User: The target is a cysteine-rich CPCC domain-containing protein from Gammaproteobacteria: MKIEYCPLCGWGPLEKPYESMEELWFSYDICDCCGCEYGLDDNEPYYEKWVSEGCRWLYPEAKPTGWRLQDQLQHQIRPWPPNPLT

The starting antibody Fv, numbered sequentially along each chain: VH: EVQLLESGGGLVQPGGSLRLSCAASGFTFSDYAMSWVRQAPGKGLEWVSSIGKRYGNTYYADSVKGRFTISRDNSKNTLYLQMNSLRAEDTAVYYCARYPGNDGNEDGGQIVWGQGTTVTVSS VL: QAVLTQPASLSASPGASASLTCTLRSGINVGKHSTYWYQQKPGSPPQYLLRYYSDSNKQQGSGVPSRFSGSKDASANAGILLISGLQSEDEADYYCMIYHNNQEVFGGGTKLTVL

Backbone model:
């Protein structure tokens, strides 16, 4: 199963889909939205930090017009707390 | 304490073979990707090969593709590098290294290198 | 077209600061990579110093003094290792590294001399 979205924040579709979670982690590529370095930061503490900082974009210029956090979070593969929509 | 200990280096003729081992301790070996990095005398660091933690995805530098094989035995906490068709330019100190992990643990995020084992390829 | 370029040498005085650069090849954006830094003294294996991605996403290596720090210069497409309060024991080779295309890519290293 290909990984087409950032597993931490749900940003995508990614320019480079991965063939597995191991390939994604082993890439050490960095998400344009949450800034997660996949082999290092794809974890609950990093998610909590990203949420506490307001779900900021690493590259704000990459944020699409009309973007909503609610739409993006539908692609998350893990339901970690806290829920930033509440 | 996280430790990596390389062994298996030695003197070998061109065209020969060696197998390097890296014994790991102080961490859950199967949770970490691993690599070999080498340094020729008086030269910089050169990545040689890496292996993934679970399904063993492998990657090789172009200079060693087809000649070297990285492998691991998670039951023995050991990383291997099988080196075939050795050339004089393979002469180097070979280091075993652990990738940083994604478990959120400070120790798991640290990069750790071994002390190295020396390979000399000479007639 | 080296992926990472470091100056071969740099000199600085004790107590001063040294700024070591690691320039990424055109087409590889420093803003999208953590830069990893290593120190190597003669006869010893390399030692991990730190990783820098941003001020809010960075890591000091275990036991590495806070006078070692990382940054980026986006206009130069470069990662930076800053060493402040230079001491004679900081005389060493310094390597940068990035993960790129599932590989570890090292710079050529900078020999820092503390005079």
């Amino acid at each position: 199963m290909k990984i087409e979205y950032c597993p931490l924040c749900g940003w995508g579709p990614l320019e480079k889909p991965y063939e597995s979670m191991e390939e994604l982690w082993f890439s050490y590529d960095i998400c344009d939205c949450c800034g997660c370095e996949y082999g290092l930061d794809d974890n609950e503490p990093y998610y909590e930090k990203w949420v506490s900082e307001g779900c900021r974009w690493l590259y704000p210029e990459a944020k699409p017009t009309g973007w909503r956090l609610q739409d993006q979070l539908q692609h998350q593969i893990r339901p970690w707390p806290p829920n930033p929509l509440t | 304490e996280v430790q990596l200990l390389e062994s298996g280096g030695g003197l070998v003729q061109p065209g020969g073979s060696l197998r390097l081992s890296c014994a790991a301790s102080g961490f859950t070996f199967s949770d970490y990707a691993m690599s070999w990095v080498r340094q020729a005398p008086g030269k910089g660091l050169e990545w040689v090969s890496s292996i993934g933690k679970r399904y063993g995805n492998t990657y090789y530098a172009d200079s060693v593709k087809g000649r070297f094989t990285i492998s691991r035995d998670n039951s023995k906490n050991t990383l291997y590098l099988q080196m075939n068709s050795l050339r004089a330019e393979d002469t180097a100190v070979y280091y075993c290294a652990r990738y940083p992990g994604n478990d959120g643990n400070e120790d798991g995020g640290q990069i750790v290198w071994g002390q190295g084992t020396t390979v000399t390829v000479s007639s | 077209q080296a992926v990472l370029t470091q100056p071969a040498s740099l000199s600085a005085s004790p107590g001063a600061s040294a700024s070591l650069t690691c320039t990424l090849r055109s087409g590889i954006n420093v803003g999208k990579h953590s830069t990893y830094w290593y120190q190597q003294k003669p006869g010893s294996p390399p030692q991990y110093l730190l990783r820098y991605y941003s001020d809010s996403n960075k890591q000091q290596g275990s036991g590495v003094p806070s006078r070692f720090s990382g940054s980026k210069d986006a206009s130069a497409n470069a990662g930076i290792l800053l060493i402040s309060g230079l001491q004679s024991e900081d005389e060493a080779d310094y390597y940068c590294m990035i993960y790129h295309n599932n590989q570890e890519v090292f710079g050529g290293g900078t020999k820092l001399t503390v005079l």

Model: All structures and outcomes here are computed predictions that only experiments could confirm.

User: What does heavy N102P do in CDR-H3?

Model: It ranks far worse than the start, which remains the current lead. Heavy Asn102 pairs backbone to backbone with target Gly39, rests on target Leu40 and hydrogen-bonds to target Asp42 and Asn43. The variant yields no reliable structure, but proline lacks a backbone NH and probably disrupts that pairing.

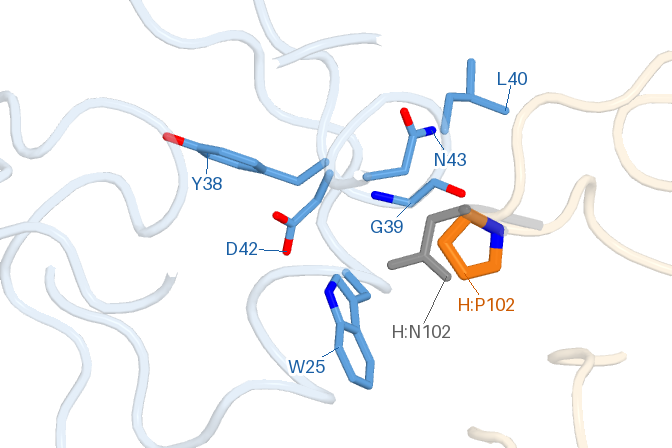
Heavy N102P beside target Gly39 and Leu40, with the old side chain gray, the new one orange and target residues blue. Dashes in these pictures mark polar contacts in a single prediction; some don't hold up in repeat predictions, and the text doesn't count them.

User: And heavy N105Y, further along that loop?

Model: The ranking hardly moves, so the swap is dropped. Neither side chain holds a steady contact with the target, and a new hydrogen bond from the heavy Asn57 backbone to target Glu22 brings no evident benefit.

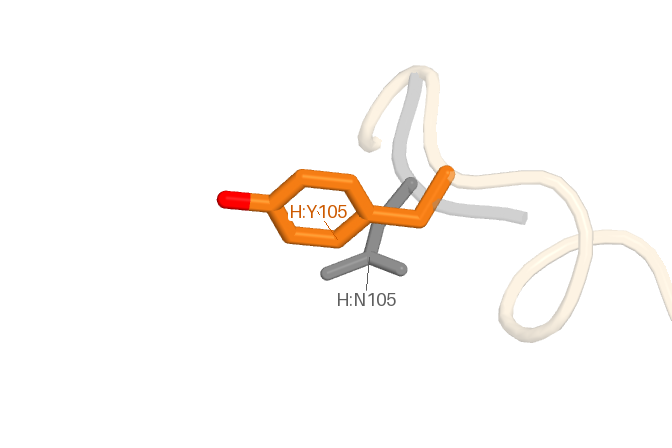
Heavy N105Y, with no target residue near enough to draw.

User: What about light N57R in CDR-L2?

Model: It ranks level with the current lead and is not kept. Light Asn57 hydrogen-bonds to target Asp41, whereas arginine forms a salt bridge there and also bonds to the target Gly35 backbone. Light Ser56 loses its backbone hydrogen bond to target Lys49, which may cancel the gain.

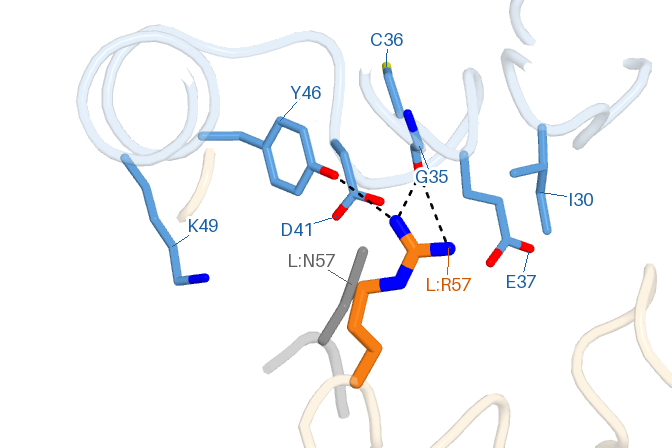
Light N57R near target Gly35, Asp41 and Lys49.

User: How do light Y53F in CDR-L2 and light N102R in CDR-L3 fare together?

Model: This variant ranks better and becomes the current lead. Light Phe53 lies against target Ile30 and Leu58, as tyrosine does. Light Asn102 only grazes the target, but arginine reaches target Tyr18 and Ser27 and forms salt bridges with target Glu23 and Asp29. A positive charge plausibly suits that acidic patch, though this comparison cannot credit either swap alone.

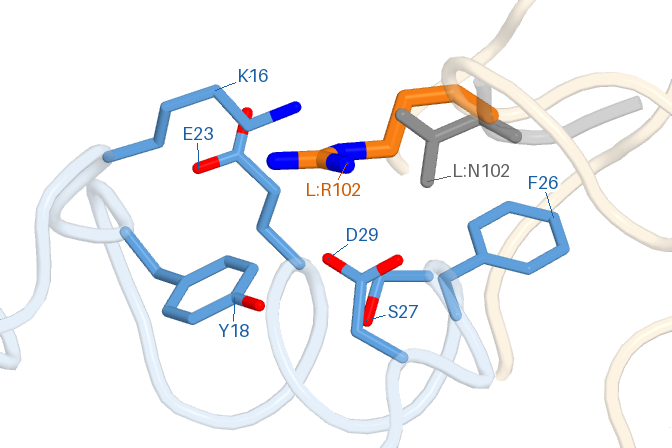
Light N102R among target Tyr18, Glu23, Ser27 and Asp29.

User: What if light F53Y restores the tyrosine?

Model: That ranks worse, so light Phe53 stays and evidently helps alongside light Arg102. There is no trustworthy model of this variant, but a polar hydroxyl may be unwelcome beside the hydrophobic target Ile30 and Leu58.

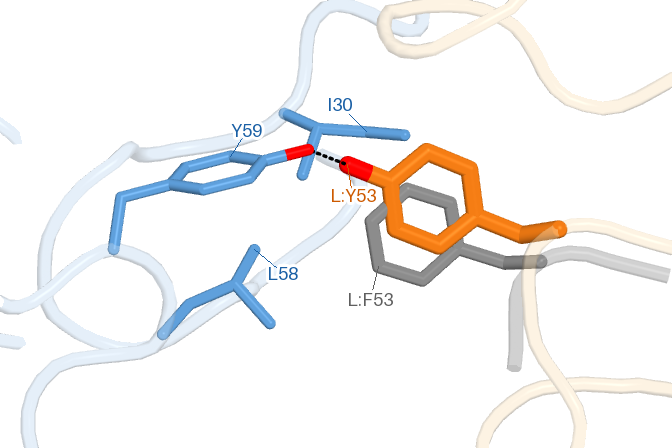
Light F53Y beside target Ile30, Leu58 and Tyr59.

User: Back in CDR-H3, how does heavy N102I do?

Model: It ranks worse and is discarded. Isoleucine touches target Trp25, Gly39 and Leu40, but asparagine's hydrogen bonds to the backbones of target Gly39 and Asp42 disappear. Hydrophobic contact seems a poor substitute for polar pairing along this target loop.

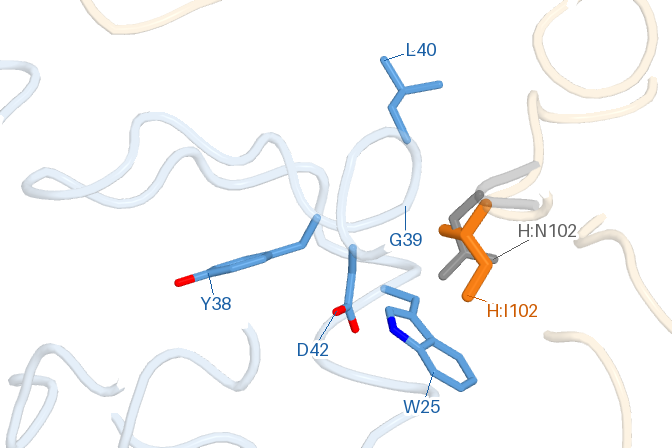
Heavy N102I near target Trp25, Gly39, Leu40 and Asp42.

User: And nearby heavy P100L?

Model: The variant ranks far worse, so proline stays. Heavy Pro100 nestles against target Tyr28 and Leu40, and its backbone hydrogen-bonds to that tyrosine. Leucine gives no dependable structure to inspect, but proline's compact, rigid ring may hold the loop in a shape that fits.

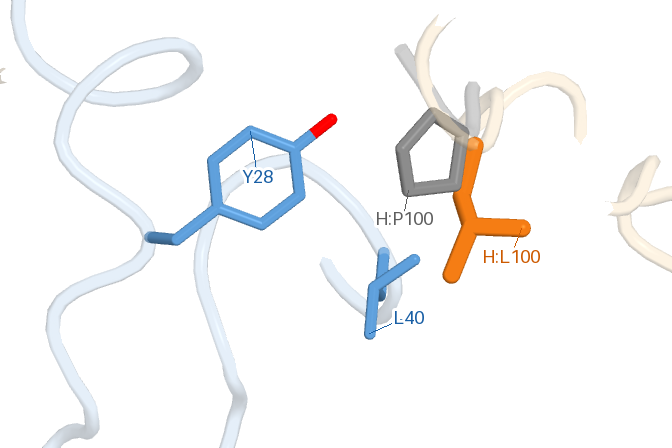
Heavy P100L beside target Tyr28 and Leu40.

User: What comes of heavy R54K in CDR-H2?

Model: It ranks better and joins the current lead. Both residues hydrogen-bond to target Glu22 through their backbone, and lysine gives up arginine's contact with target Trp25. The contacts do not explain the improvement.

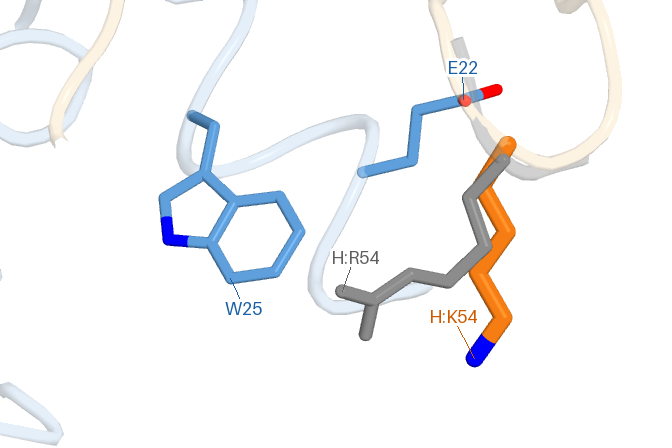
Heavy R54K near target Glu22 and Trp25.

User: How does heavy N102P behave in this background?

Model: Again it ranks far worse and is rejected. Proline only brushes target Gly39, Leu40 and Asn43, without asparagine's hydrogen bonds, while heavy Tyr55 and Asn57 lose backbone bonds to target Glu22. As with isoleucine, losing the pairing with target Gly39 is a likely cause.

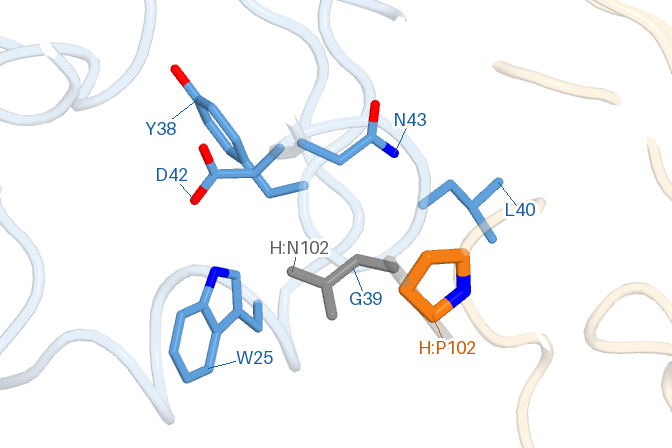
Heavy N102P near target Gly39, Leu40 and Asn43.

User: What about light H33K in CDR-L1?

Model: It ranks about the same, and histidine stays. Either side chain merely skims target Ile30, so the added charge finds no partner. Heavy Asn57 loses a contact with target Glu22 at no apparent cost.

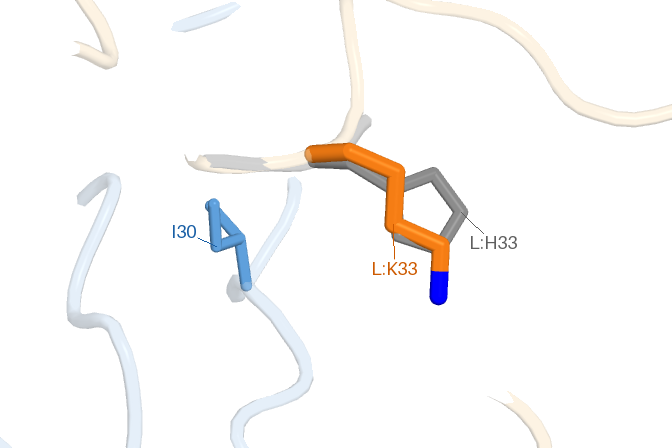
Light H33K beside target Ile30.

User: And light G31R in the same loop?

Model: This one ranks better, making it the current lead. Arginine keeps glycine's backbone hydrogen bond to target Tyr59, takes over from light Lys32 in leaning on that residue, and forms a salt bridge with target Glu61. Having a side chain to cover this patch probably helps, though packing and charge are not separated here.

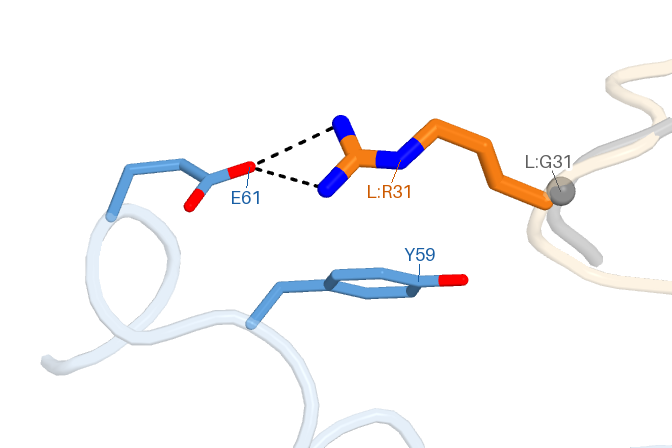
Light G31R beside target Tyr59 and Glu61.

User: What does light F53V do?

Model: Valine ranks better and is carried forward. It keeps phenylalanine's contact with target Ile30 but not with target Leu58. Meanwhile light Tyr36 settles against target Glu37, light Arg51 gains a salt bridge with target Asp41, and light Asn57 bonds to the target Gly35 backbone. Hydrogen bonds are lost from heavy Lys53 and Lys54 to target Glu22, and from heavy Asn102 to target Asp42. With phenylalanine ahead of tyrosine and valine ahead of phenylalanine, a smaller nonpolar residue may let the light chain sit more snugly.

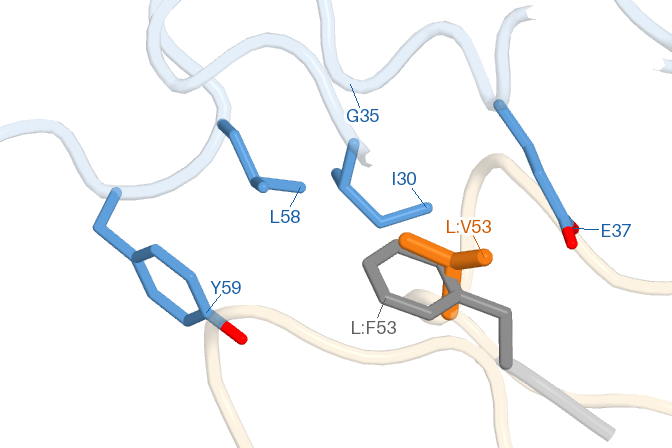
Light F53V near target Ile30, Gly35, Glu37 and Leu58.

User: How about heavy G52E in CDR-H2 with heavy G104L in CDR-H3?

Model: Together they leave the ranking essentially unchanged, and neither is kept. Both glycines scarcely reach the target, whereas heavy Glu52 meets target Phe26 and heavy Leu104 meets target Asn43 and Pro45. Light Arg102 also gains contact with target Phe26. Losing glycine's flexibility might offset the extra contact, or the swaps might offset each other.

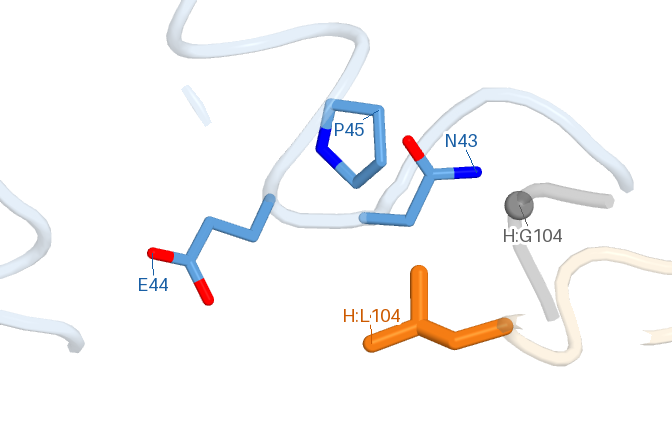
Heavy G104L beside target Asn43, Glu44 and Pro45.

User: What happens with heavy Y99V in CDR-H3?

Model: It ranks worse, so the current lead stands. Heavy Tyr99 spans target Phe26 and Tyr28. Valine reaches only the latter, and heavy Pro100 stops resting against that residue. Hydrogen bonds return elsewhere, to target Glu22, Asp42 and Tyr59, but apparently cannot replace a broad ring between two aromatic residues.

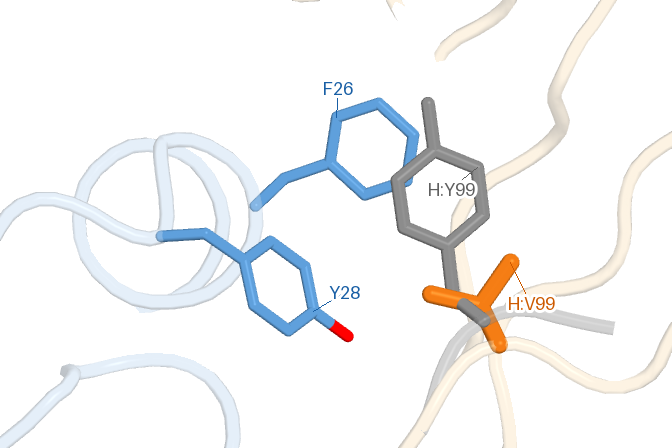
Heavy Y99V beside target Phe26 and Tyr28.

User: And heavy Y55H in CDR-H2?

Model: The two rank about equally, so tyrosine remains. It has only a glancing contact with target Glu22 in the current lead, and histidine makes no lasting contact, so there seems little to lose.

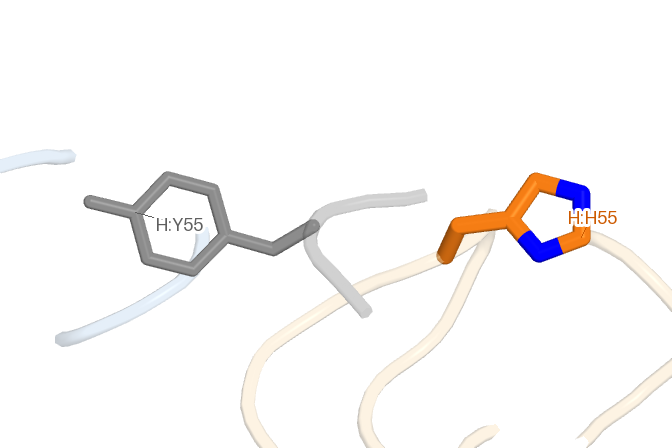
Heavy Y55H, with the old binder overlaid on the new pose and no target residue near enough to draw.

User: What does light R31H change?

Model: It ranks about the same, and arginine is retained. Histidine still lies on target Tyr59 but lacks the salt bridge to target Glu61, suggesting that packing matters more than charge here. Elsewhere, heavy Asn57 gains contact with target Phe26 as heavy Lys53 leaves target Trp25.

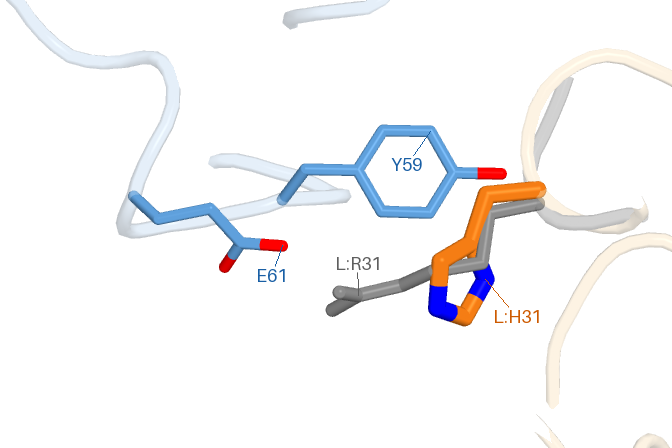
Light R31H beside target Tyr59 and Glu61.

User: How about heavy Y59M in CDR-H2 with light Y99F in CDR-L3?

Model: The pair ranks on a par with the current lead and is not adopted. Heavy Met59 preserves the contact with target Phe26, which heavy Asn57 now also touches, and light Phe99 preserves the one with target Tyr28. Both tyrosines probably serve mainly as nonpolar surface.

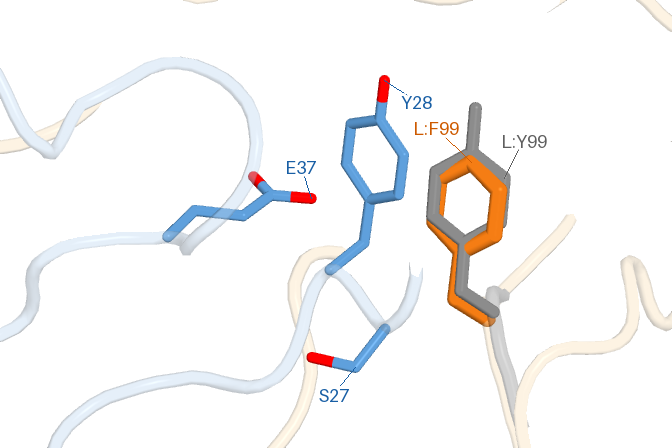
Light Y99F near target Ser27, Tyr28 and Glu37.

User: Which design is best overall?

Model: The one carrying heavy R54K with light G31R, Y53V and N102R. It ranks far better than the start, and its interface is predicted with confidence.

Its sequence: VH: EVQLLESGGGLVQPGGSLRLSCAASGFTFSDYAMSWVRQAPGKGLEWVSSIGKKYGNTYYADSVKGRFTISRDNSKNTLYLQMNSLRAEDTAVYYCARYPGNDGNEDGGQIVWGQGTTVTVSS VL: QAVLTQPASLSASPGASASLTCTLRSGINVRKHSTYWYQQKPGSPPQYLLRYVSDSNKQQGSGVPSRFSGSKDASANAGILLISGLQSEDEADYYCMIYHNRQEVFGGGTKLTVL

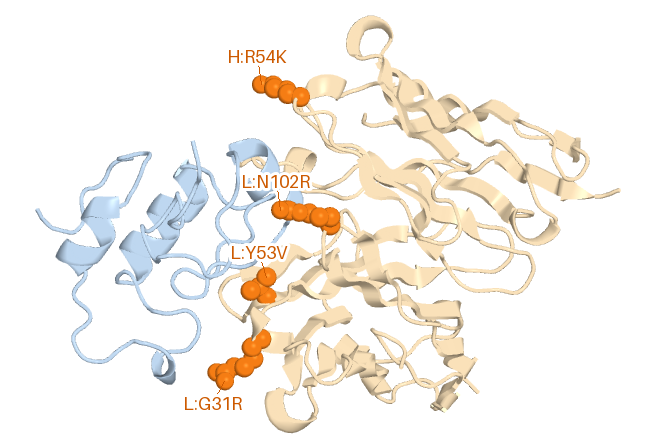
The final complex, with the target pale blue, the binder pale orange and side chains that differ from the start as orange spheres.

User: What does this target want from a binder?

Model: The predictions favor nonpolar cover for target Phe26, Tyr28 and Leu40, centered on a large ring at heavy 99 and proline at heavy 100, with support from heavy 59 and light 99. They also favor asparagine at heavy 102, its backbone paired with target Gly39.

On the light chain, they prefer a small hydrophobic residue at 53 against target Ile30, and a side chain at 31 that can lie on target Tyr59. The best design meets target Glu23, Asp32, Glu37 and Asp41 with light Arg102, Lys32 and Arg51, although those charges are not individually tested. Lysine outranks arginine at heavy 54 for unclear reasons.

The predictions argue against proline or isoleucine at heavy 102, leucine at heavy 100, valine at heavy 99 and tyrosine at light 53. Swaps at the fringe, such as those at heavy 55, heavy 105 and light 33, make little difference.